# Tuning a minibinder against a poplar eL8/eL30/eS12/Gadd45 domain protein

The starting design is a 72-residue minibinder that rests its first and third helices against a Populus protein containing a ribosomal protein eL8/eL30/eS12/Gadd45 domain. All structures and binding effects described here are predicted by computer, not measured in a laboratory.

Target sequence: MVTAKKTKKTHESINNRLALVMKSGKYTLGYKTVLKSLRSSKGKLILLSNNCPPLRKSEIEYYAMLAKVGVHHYNGNNVDLGTACGKYFRVSCLSIVDAGDSDIIKTVPGDH

Starting design: GGEEERRELEEDAREFRAIEEIEREIERLVEENRGANDRAFERLLRRFERRLPRSLLPFIREYYRQKAREAQ

Predicted complex (target, then binder):
Amino acid sequence: MVTAKKTKKTHESINNRLALVMKSGKYTLGYKTVLKSLRSSKGKLILLSNNCPPLRKSEIEYYAMLAKVGVHHYNGNNVDLGTACGKYFRVSCLSIVDAGDSDIIKTVPGDH
Amino acid sequence: GGEEERRELEEDAREFRAIEEIEREIERLVEENRGANDRAFERLLRRFERRLPRSLLPFIREYYRQKAREAQ
Repeated sequence: MVTAKKTKKTHESINNRLALVMKSGKYTLGYKTVLKSLRSSKGKLILLSNNCPPLRKSEIEYYAMLAKVGVHHYNGNNVDLGTACGKYFRVSCLSIVDAGDSDIIKTVPGDH
Repeated sequence: GGEEERRELEEDAREFRAIEEIEREIERLVEENRGANDRAFERLLRRFERRLPRSLLPFIREYYRQKAREAQ
């Protein structure tokens, strides 16, 4: 019971942190720009939707590992992630360049 | 401006669809063979090479190997 409520609250909390990044921070959305952010050492945390194509996920994870940037597997599909970013389009991957006022980089785990 | 951004979005969408398509084709190939069929895979890969970023090719090969192992 408590665990189920915490799971939903955690998902919503991540969405709030994302919304704050979108409002106050810097980010890039989409496959090509996410890779660019890793090559240029600008990305600080990568988020992938749960339906991001496996090939795209594998490539992004590889380059994130080389750049020592965490990858968070968002608990929602690309529609959910796009909505969480405040967008009218689907987002399968994104890179947070500057968290702004959000504590998302400090509080959301990323795989290394 | 607007026209250059439109072209980039269209190209990204084509690449995204090509990635989804080759994933499905690899899964189908592996399922039909209940494992690896390297000649069929290389034939499939050649059909897609012009539609996909070159940087993705090693990942496509590893994806195929992983799927073939899972089908055993």

The binder's first helix meets target Lys32, Ser92 and the stretch from Pro53 to Arg56. Its third helix lies against target Leu55, Ser58, Glu59 and Tyr62.

## Glutamate 15 to arginine and glutamate 23 to glycine

In the binder's first helix, Glu15 forms a salt bridge with target Lys32, while Glu23 touches target Pro54 and Leu55 and hydrogen-bonds to the latter's backbone. What if both change?

Predicted affinity is far lower, and no reliable binding arrangement emerges. Arginine may repel the lysine and glycine cannot make the side-chain hydrogen bond, but this trial cannot separate the two effects.

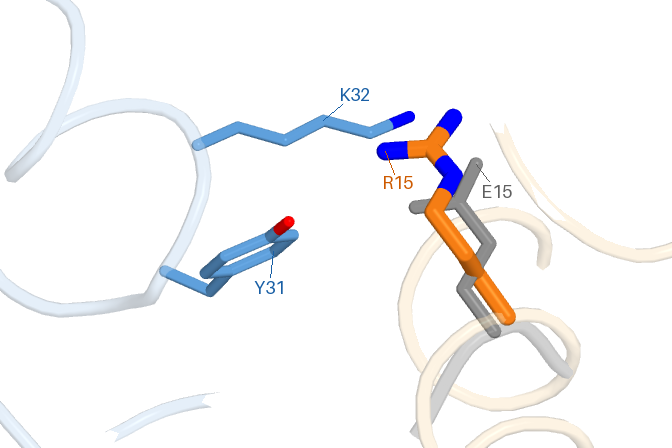
Glutamate 15 (gray) to arginine (orange), overlaid on the earlier pose, with target Tyr31 and Lys32 (blue). Throughout, dashed lines are the polar contacts of just the one model drawn; a bond that most other predictions lack is treated as absent in the text.

## Glutamate 15 to isoleucine and glutamate 62 to arginine

Binder Glu15 pairs with target Lys32, whereas Glu62, in the binder's third helix, has no lasting target contact. How does this pair of mutations fare?

The modelled interface improves, and this becomes the current lead. Binder Ile15 rests against target Tyr31, while Arg62 still finds no steady partner. Neither mutation can be credited alone here.

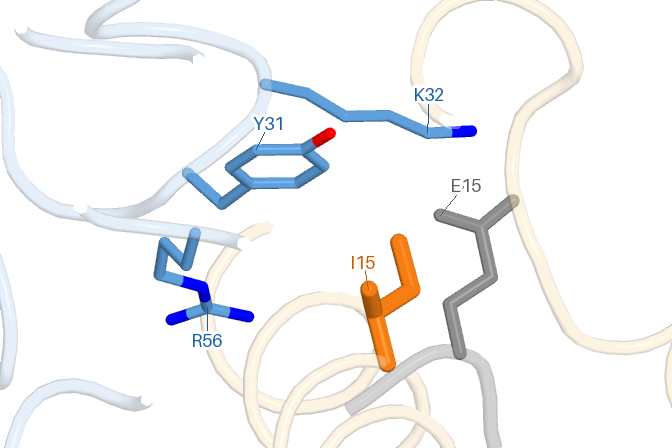
Glutamate 15 to isoleucine, with target Tyr31, Lys32 and Arg56.

## Phenylalanine 16 to valine

Binder Phe16, in the first helix, nestles against target Pro53, Arg56 and Ser92. Can a smaller hydrophobic residue serve?

The predicted loss is large, and the binder's placement becomes uncertain. Valine probably cannot fill the space the ring occupies.

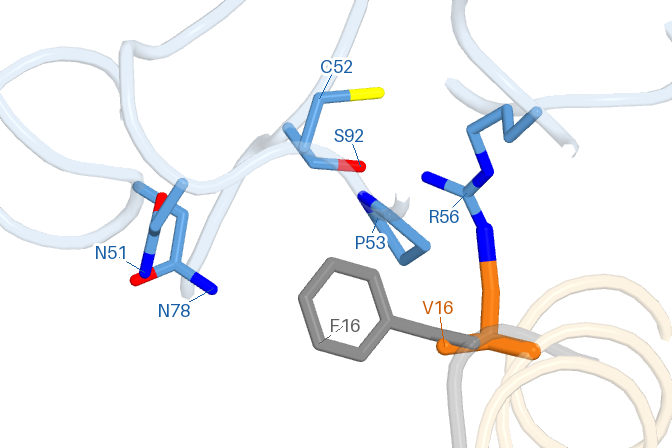
Phenylalanine 16 to valine, with target Pro53, Arg56 and Ser92.

## Glutamate 8 to glutamine

Early in the first helix, binder Glu8 touches target Thr33. Does its charge matter?

Predicted affinity is lower. Binder Gln8 keeps that contact and binder Ile19 gains one with target Arg56, so the contacts do not explain the loss.

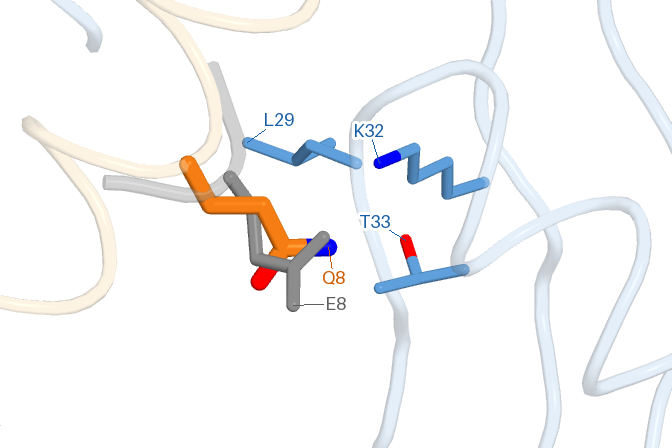
Glutamate 8 to glutamine, with target Leu29, Lys32 and Thr33.

## Leucine 56 to methionine

Binder Leu56, in the third helix, leans on target Glu59. What does a longer, unbranched side chain do?

The modelled interface deteriorates sharply, leaving no dependable pose. Leucine's branched shape may matter as much as its hydrophobicity.

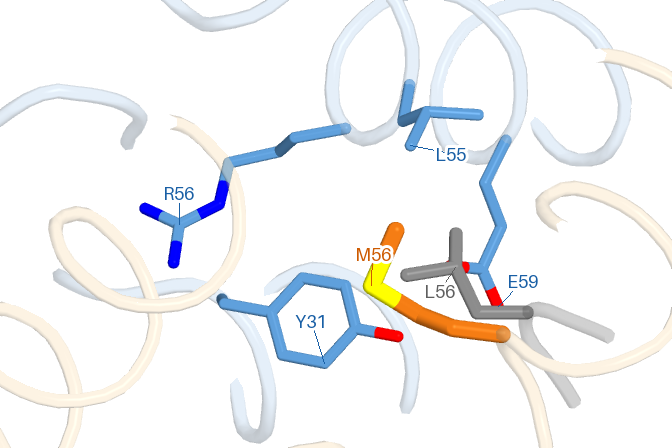
Leucine 56 to methionine, with target Tyr31, Leu55 and Glu59.

## Serine 55 to lysine

Also in the third helix, binder Ser55 hydrogen-bonds to target Glu59. Would a positive charge suit that acidic partner?

The result is a predicted loss. The hydrogen bond disappears, and binder Lys55 lies near target Arg39, which probably repels it.

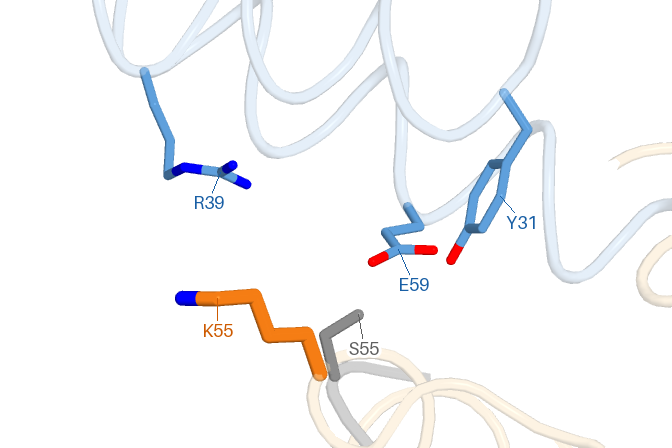
Serine 55 to lysine, with target Tyr31, Arg39 and Glu59.

## Isoleucine 15 to glutamate

Binder Ile15 touches target Tyr31. What if the original glutamate returns while binder Arg62 stays?

Predicted affinity is essentially unchanged, and the current lead keeps isoleucine. The salt bridge to target Lys32 returns, amid other contact shifts, and may be worth about as much as the packing it replaces. This hints that binder Arg62 contributes to the earlier gain, though no contact shows how.

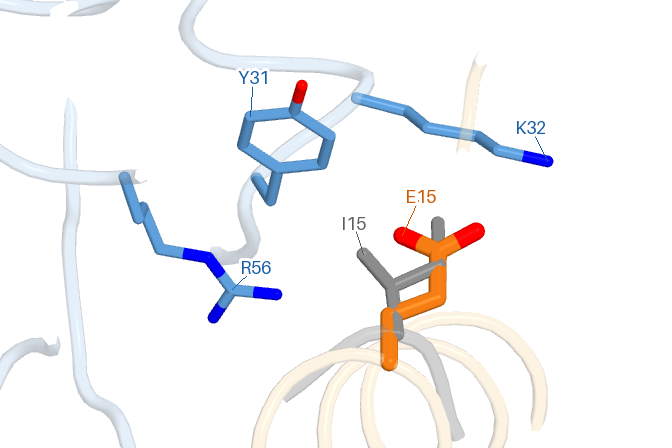
Isoleucine 15 to glutamate, with target Tyr31, Lys32 and Arg56.

## Isoleucine 15 to tryptophan

Could a large aromatic side chain build on binder Ile15's contact with target Tyr31?

A large predicted loss follows, with no clear docking position. Tryptophan is probably too bulky for a site that accepts isoleucine or glutamate.

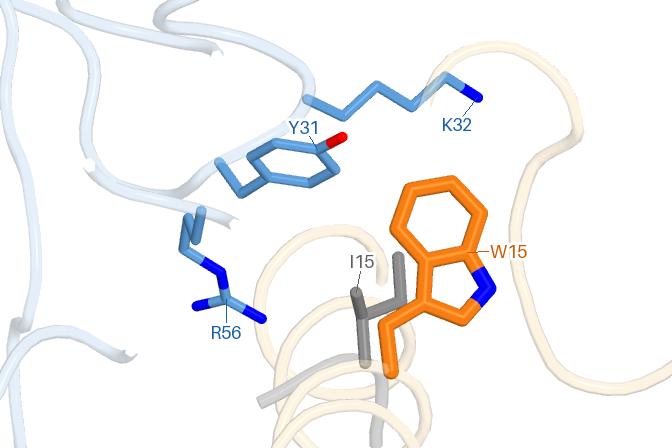
Isoleucine 15 to tryptophan, with target Tyr31, Lys32 and Arg56.

## Glutamate 23 to methionine

Binder Glu23 lies against target Pro54 and Leu55, hydrogen-bonding to the leucine's backbone. Would a nonpolar residue suit these nonpolar neighbours?

Predicted affinity is much lower, and the complex cannot be modelled with confidence. The likely cause is the missing hydrogen bond, which methionine is poorly equipped to replace.

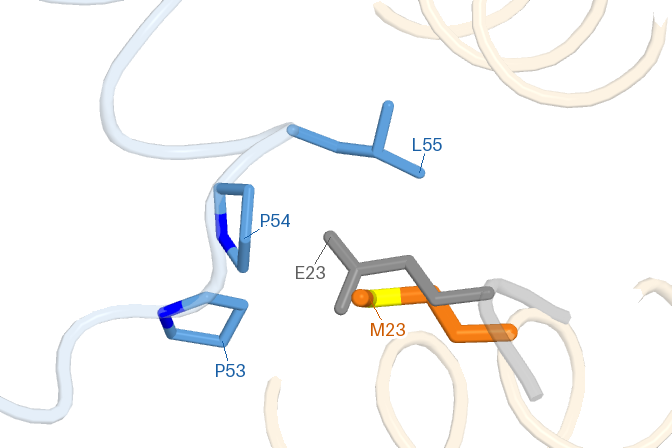
Glutamate 23 to methionine, with target Pro53, Pro54 and Leu55.

## Serine 55 to arginine

Can arginine, a versatile hydrogen-bond donor, take over binder Ser55's link to target Glu59?

The modelled interface deteriorates, and the pose is uncertain. As with lysine, a long, positive side chain may sit badly near target Arg39.

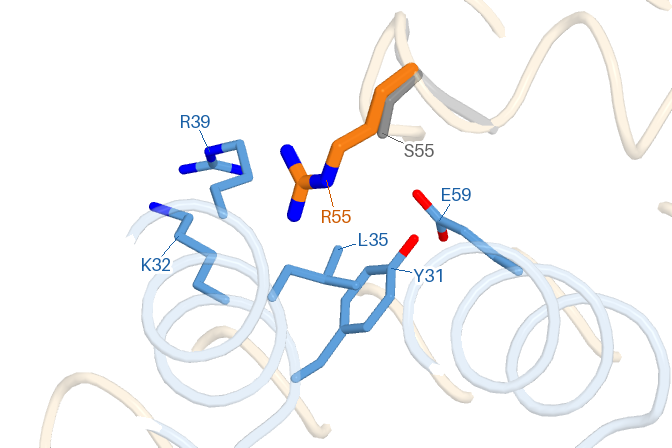
Serine 55 to arginine, with target Tyr31, Arg39 and Glu59.

## Phenylalanine 16 to leucine

Leucine is larger than valine. Can it stand in for binder Phe16 against target Pro53, Arg56 and Ser92?

Again the predicted loss is large, without a trustworthy placement. Both substitutions suggest that this site needs the breadth of a flat aromatic ring.

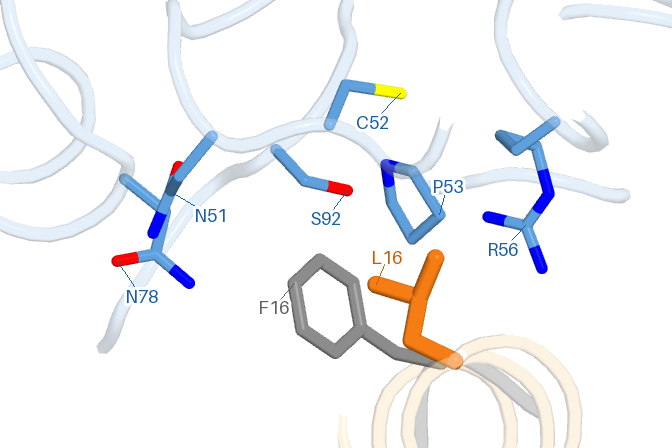
Phenylalanine 16 to leucine, with target Pro53, Arg56 and Ser92.

## Glutamate 11 to arginine

Binder Glu11, in the first helix, forms a salt bridge with target Lys32. What does reversing its charge do?

Predicted affinity is lower. Binder Arg11 has no stable partner, and new contacts from binder Glu5 to target Leu29 and Lys87 apparently cannot offset the lost bridge.

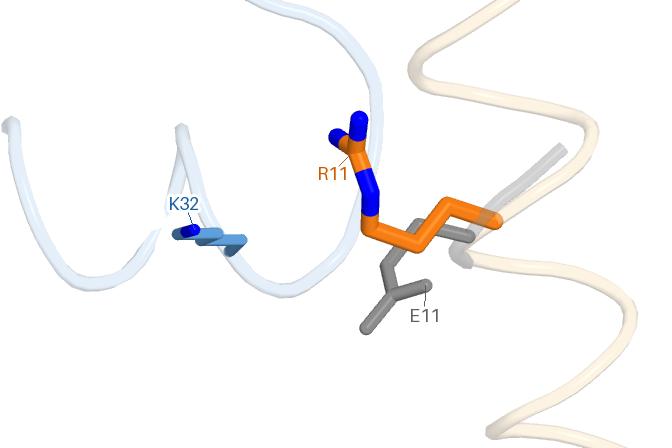
Glutamate 11 to arginine, with target Lys32.

## Glutamate 11 to lysine

Does the slimmer lysine behave differently in place of binder Glu11, opposite target Lys32?

It too brings a predicted loss. Binder Lys11 makes no lasting target contact, supporting the inference that this position favors a negative charge.

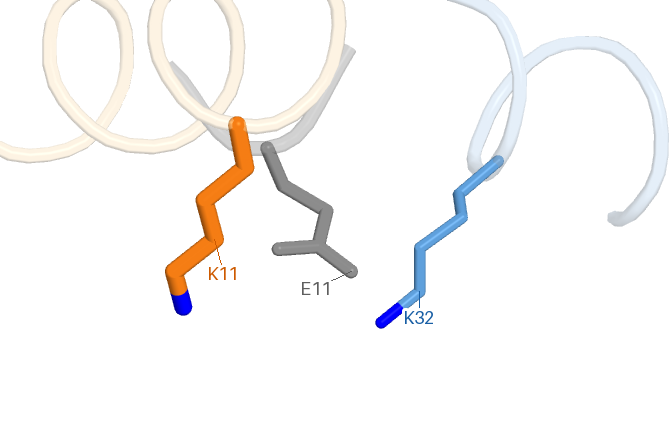
Glutamate 11 to lysine, with target Lys32.

## Leucine 56 to phenylalanine

Binder Leu56 sits against target Glu59. Is there room for an aromatic ring?

The modelled interface deteriorates severely, and no convincing pose remains. Together with the methionine trial, this suggests a close fit around leucine.

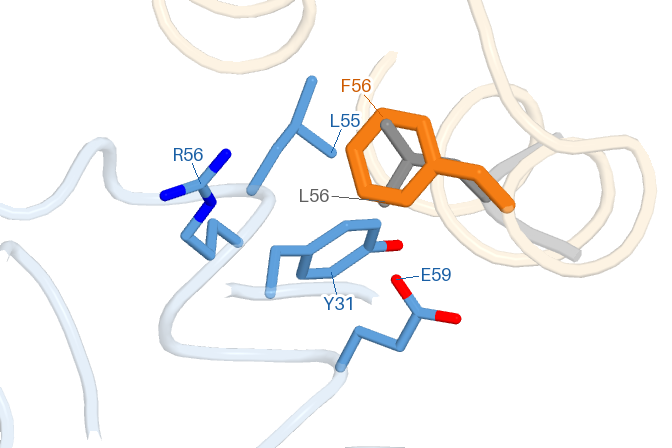
Leucine 56 to phenylalanine, with target Tyr31, Leu55 and Glu59.

## Proline 53 to valine and isoleucine 60 to lysine

Binder Pro53, in a loop, touches target Tyr31, and binder Ile60, in the third helix, touches target Leu55. What happens when both are replaced?

Predicted affinity is far lower, and the binding geometry is unresolved. Removing proline may loosen the loop, or lysine may bury a charge against the leucine. Either or both could be responsible.

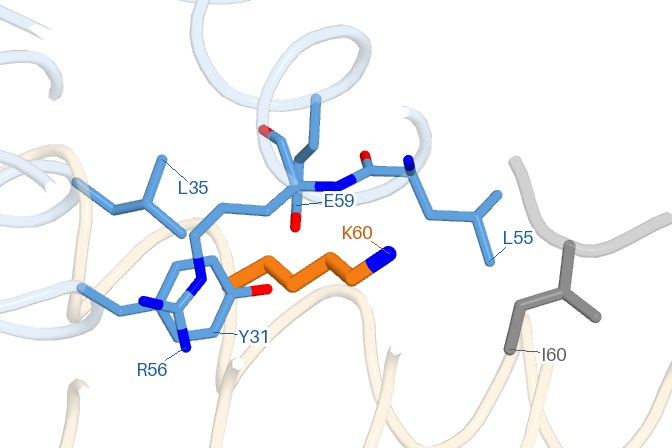
Isoleucine 60 to lysine, overlaid on the earlier pose, with target Tyr31, Leu55 and Glu59.

## Leucine 9 to methionine

Binder Leu9, in the first helix, contacts target Leu29 and Phe89. How does a longer, more flexible side chain fare here?

The predicted gain is large, making this the current lead. Binder Met9 keeps both contacts and adds target Gly30 and Val91, while binder Glu5 now meets target Phe89. Methionine probably reaches farther into this hydrophobic patch.

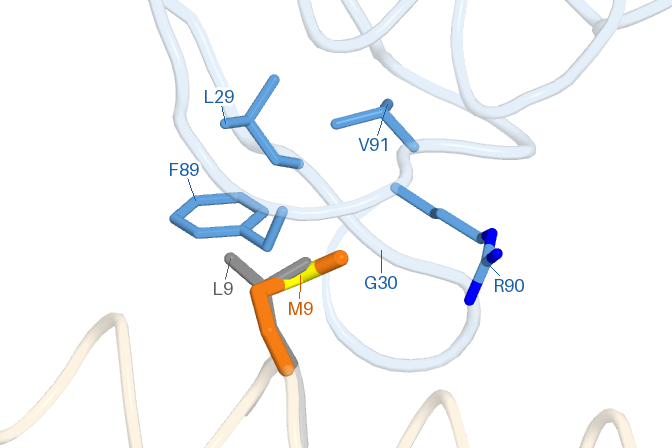
Leucine 9 to methionine, with target Leu29, Gly30, Phe89 and Val91.

## Isoleucine 19 to threonine

Binder Ile19, in the first helix, rests on target Pro53 and Leu55. What does a smaller, more polar residue do?

Predicted affinity is higher, and the mutation joins the current lead. Binder Thr19 keeps the same partners. Elsewhere, binder Glu23 reaches target Pro53, binder Ser55 gains a hydrogen bond to target Tyr31, and binder Asp12 loses touch with target Gly30. The smaller side chain may let the binder settle differently.

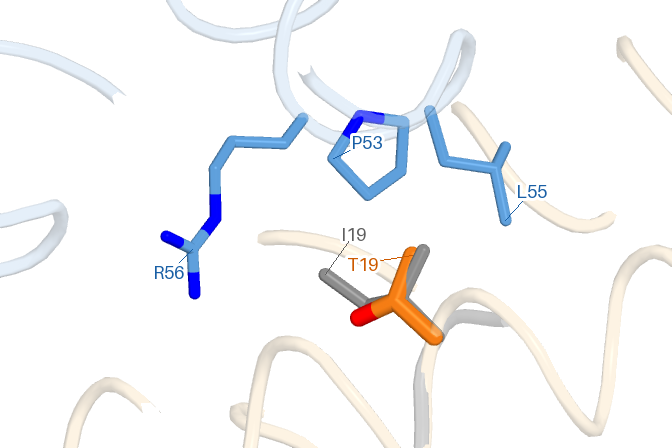
Isoleucine 19 to threonine, with target Pro53, Leu55 and Arg56.

## What this target wants from a binder

The best design overall carries Met9, Ile15, Thr19 and Arg62. Its interface is confidently modelled, with a large predicted gain over the start.

Final design: GGEEERREMEEDARIFRATEEIEREIERLVEENRGANDRAFERLLRRFERRLPRSLLPFIRRYYRQKAREAQ

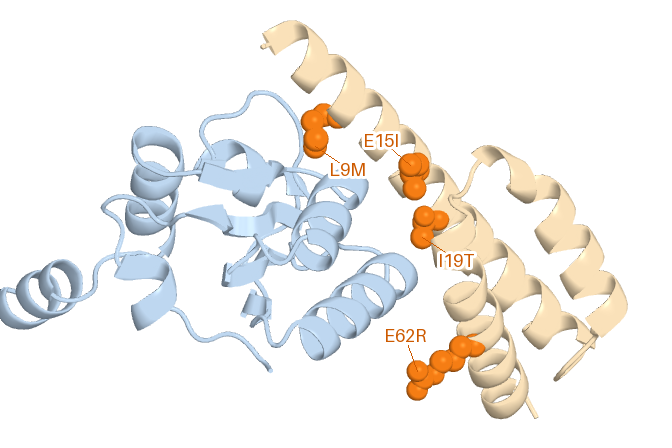
The final complex, with the target pale blue, the binder pale orange and side chains that differ from the start as orange spheres.

On the binder's first helix, the predictions favor a flexible, hydrophobic Met9 against target Leu29, Phe89 and Val91, an aromatic Phe16 against target Pro53 and Arg56, and a compact Thr19 beside target Leu55. They also favor glutamates at binder positions 8, 11 and 23, the last two serving target Lys32 and the backbone of target Leu55, respectively. Binder position 15 accepts isoleucine or glutamate.

On the third helix, they favor a small, polar Ser55 and a branched Leu56 facing target Glu59. Binder Phe59, Ile60 and Tyr63, with Pro53 in the loop, add packing, though none is tested alone.

The changes to avoid, by these predictions, are positive charges at binder positions 11 and 55, great bulk at 15, smaller aliphatic residues at 16, loss of the hydrogen-bonding side chain at 23, and longer or aromatic replacements at 56.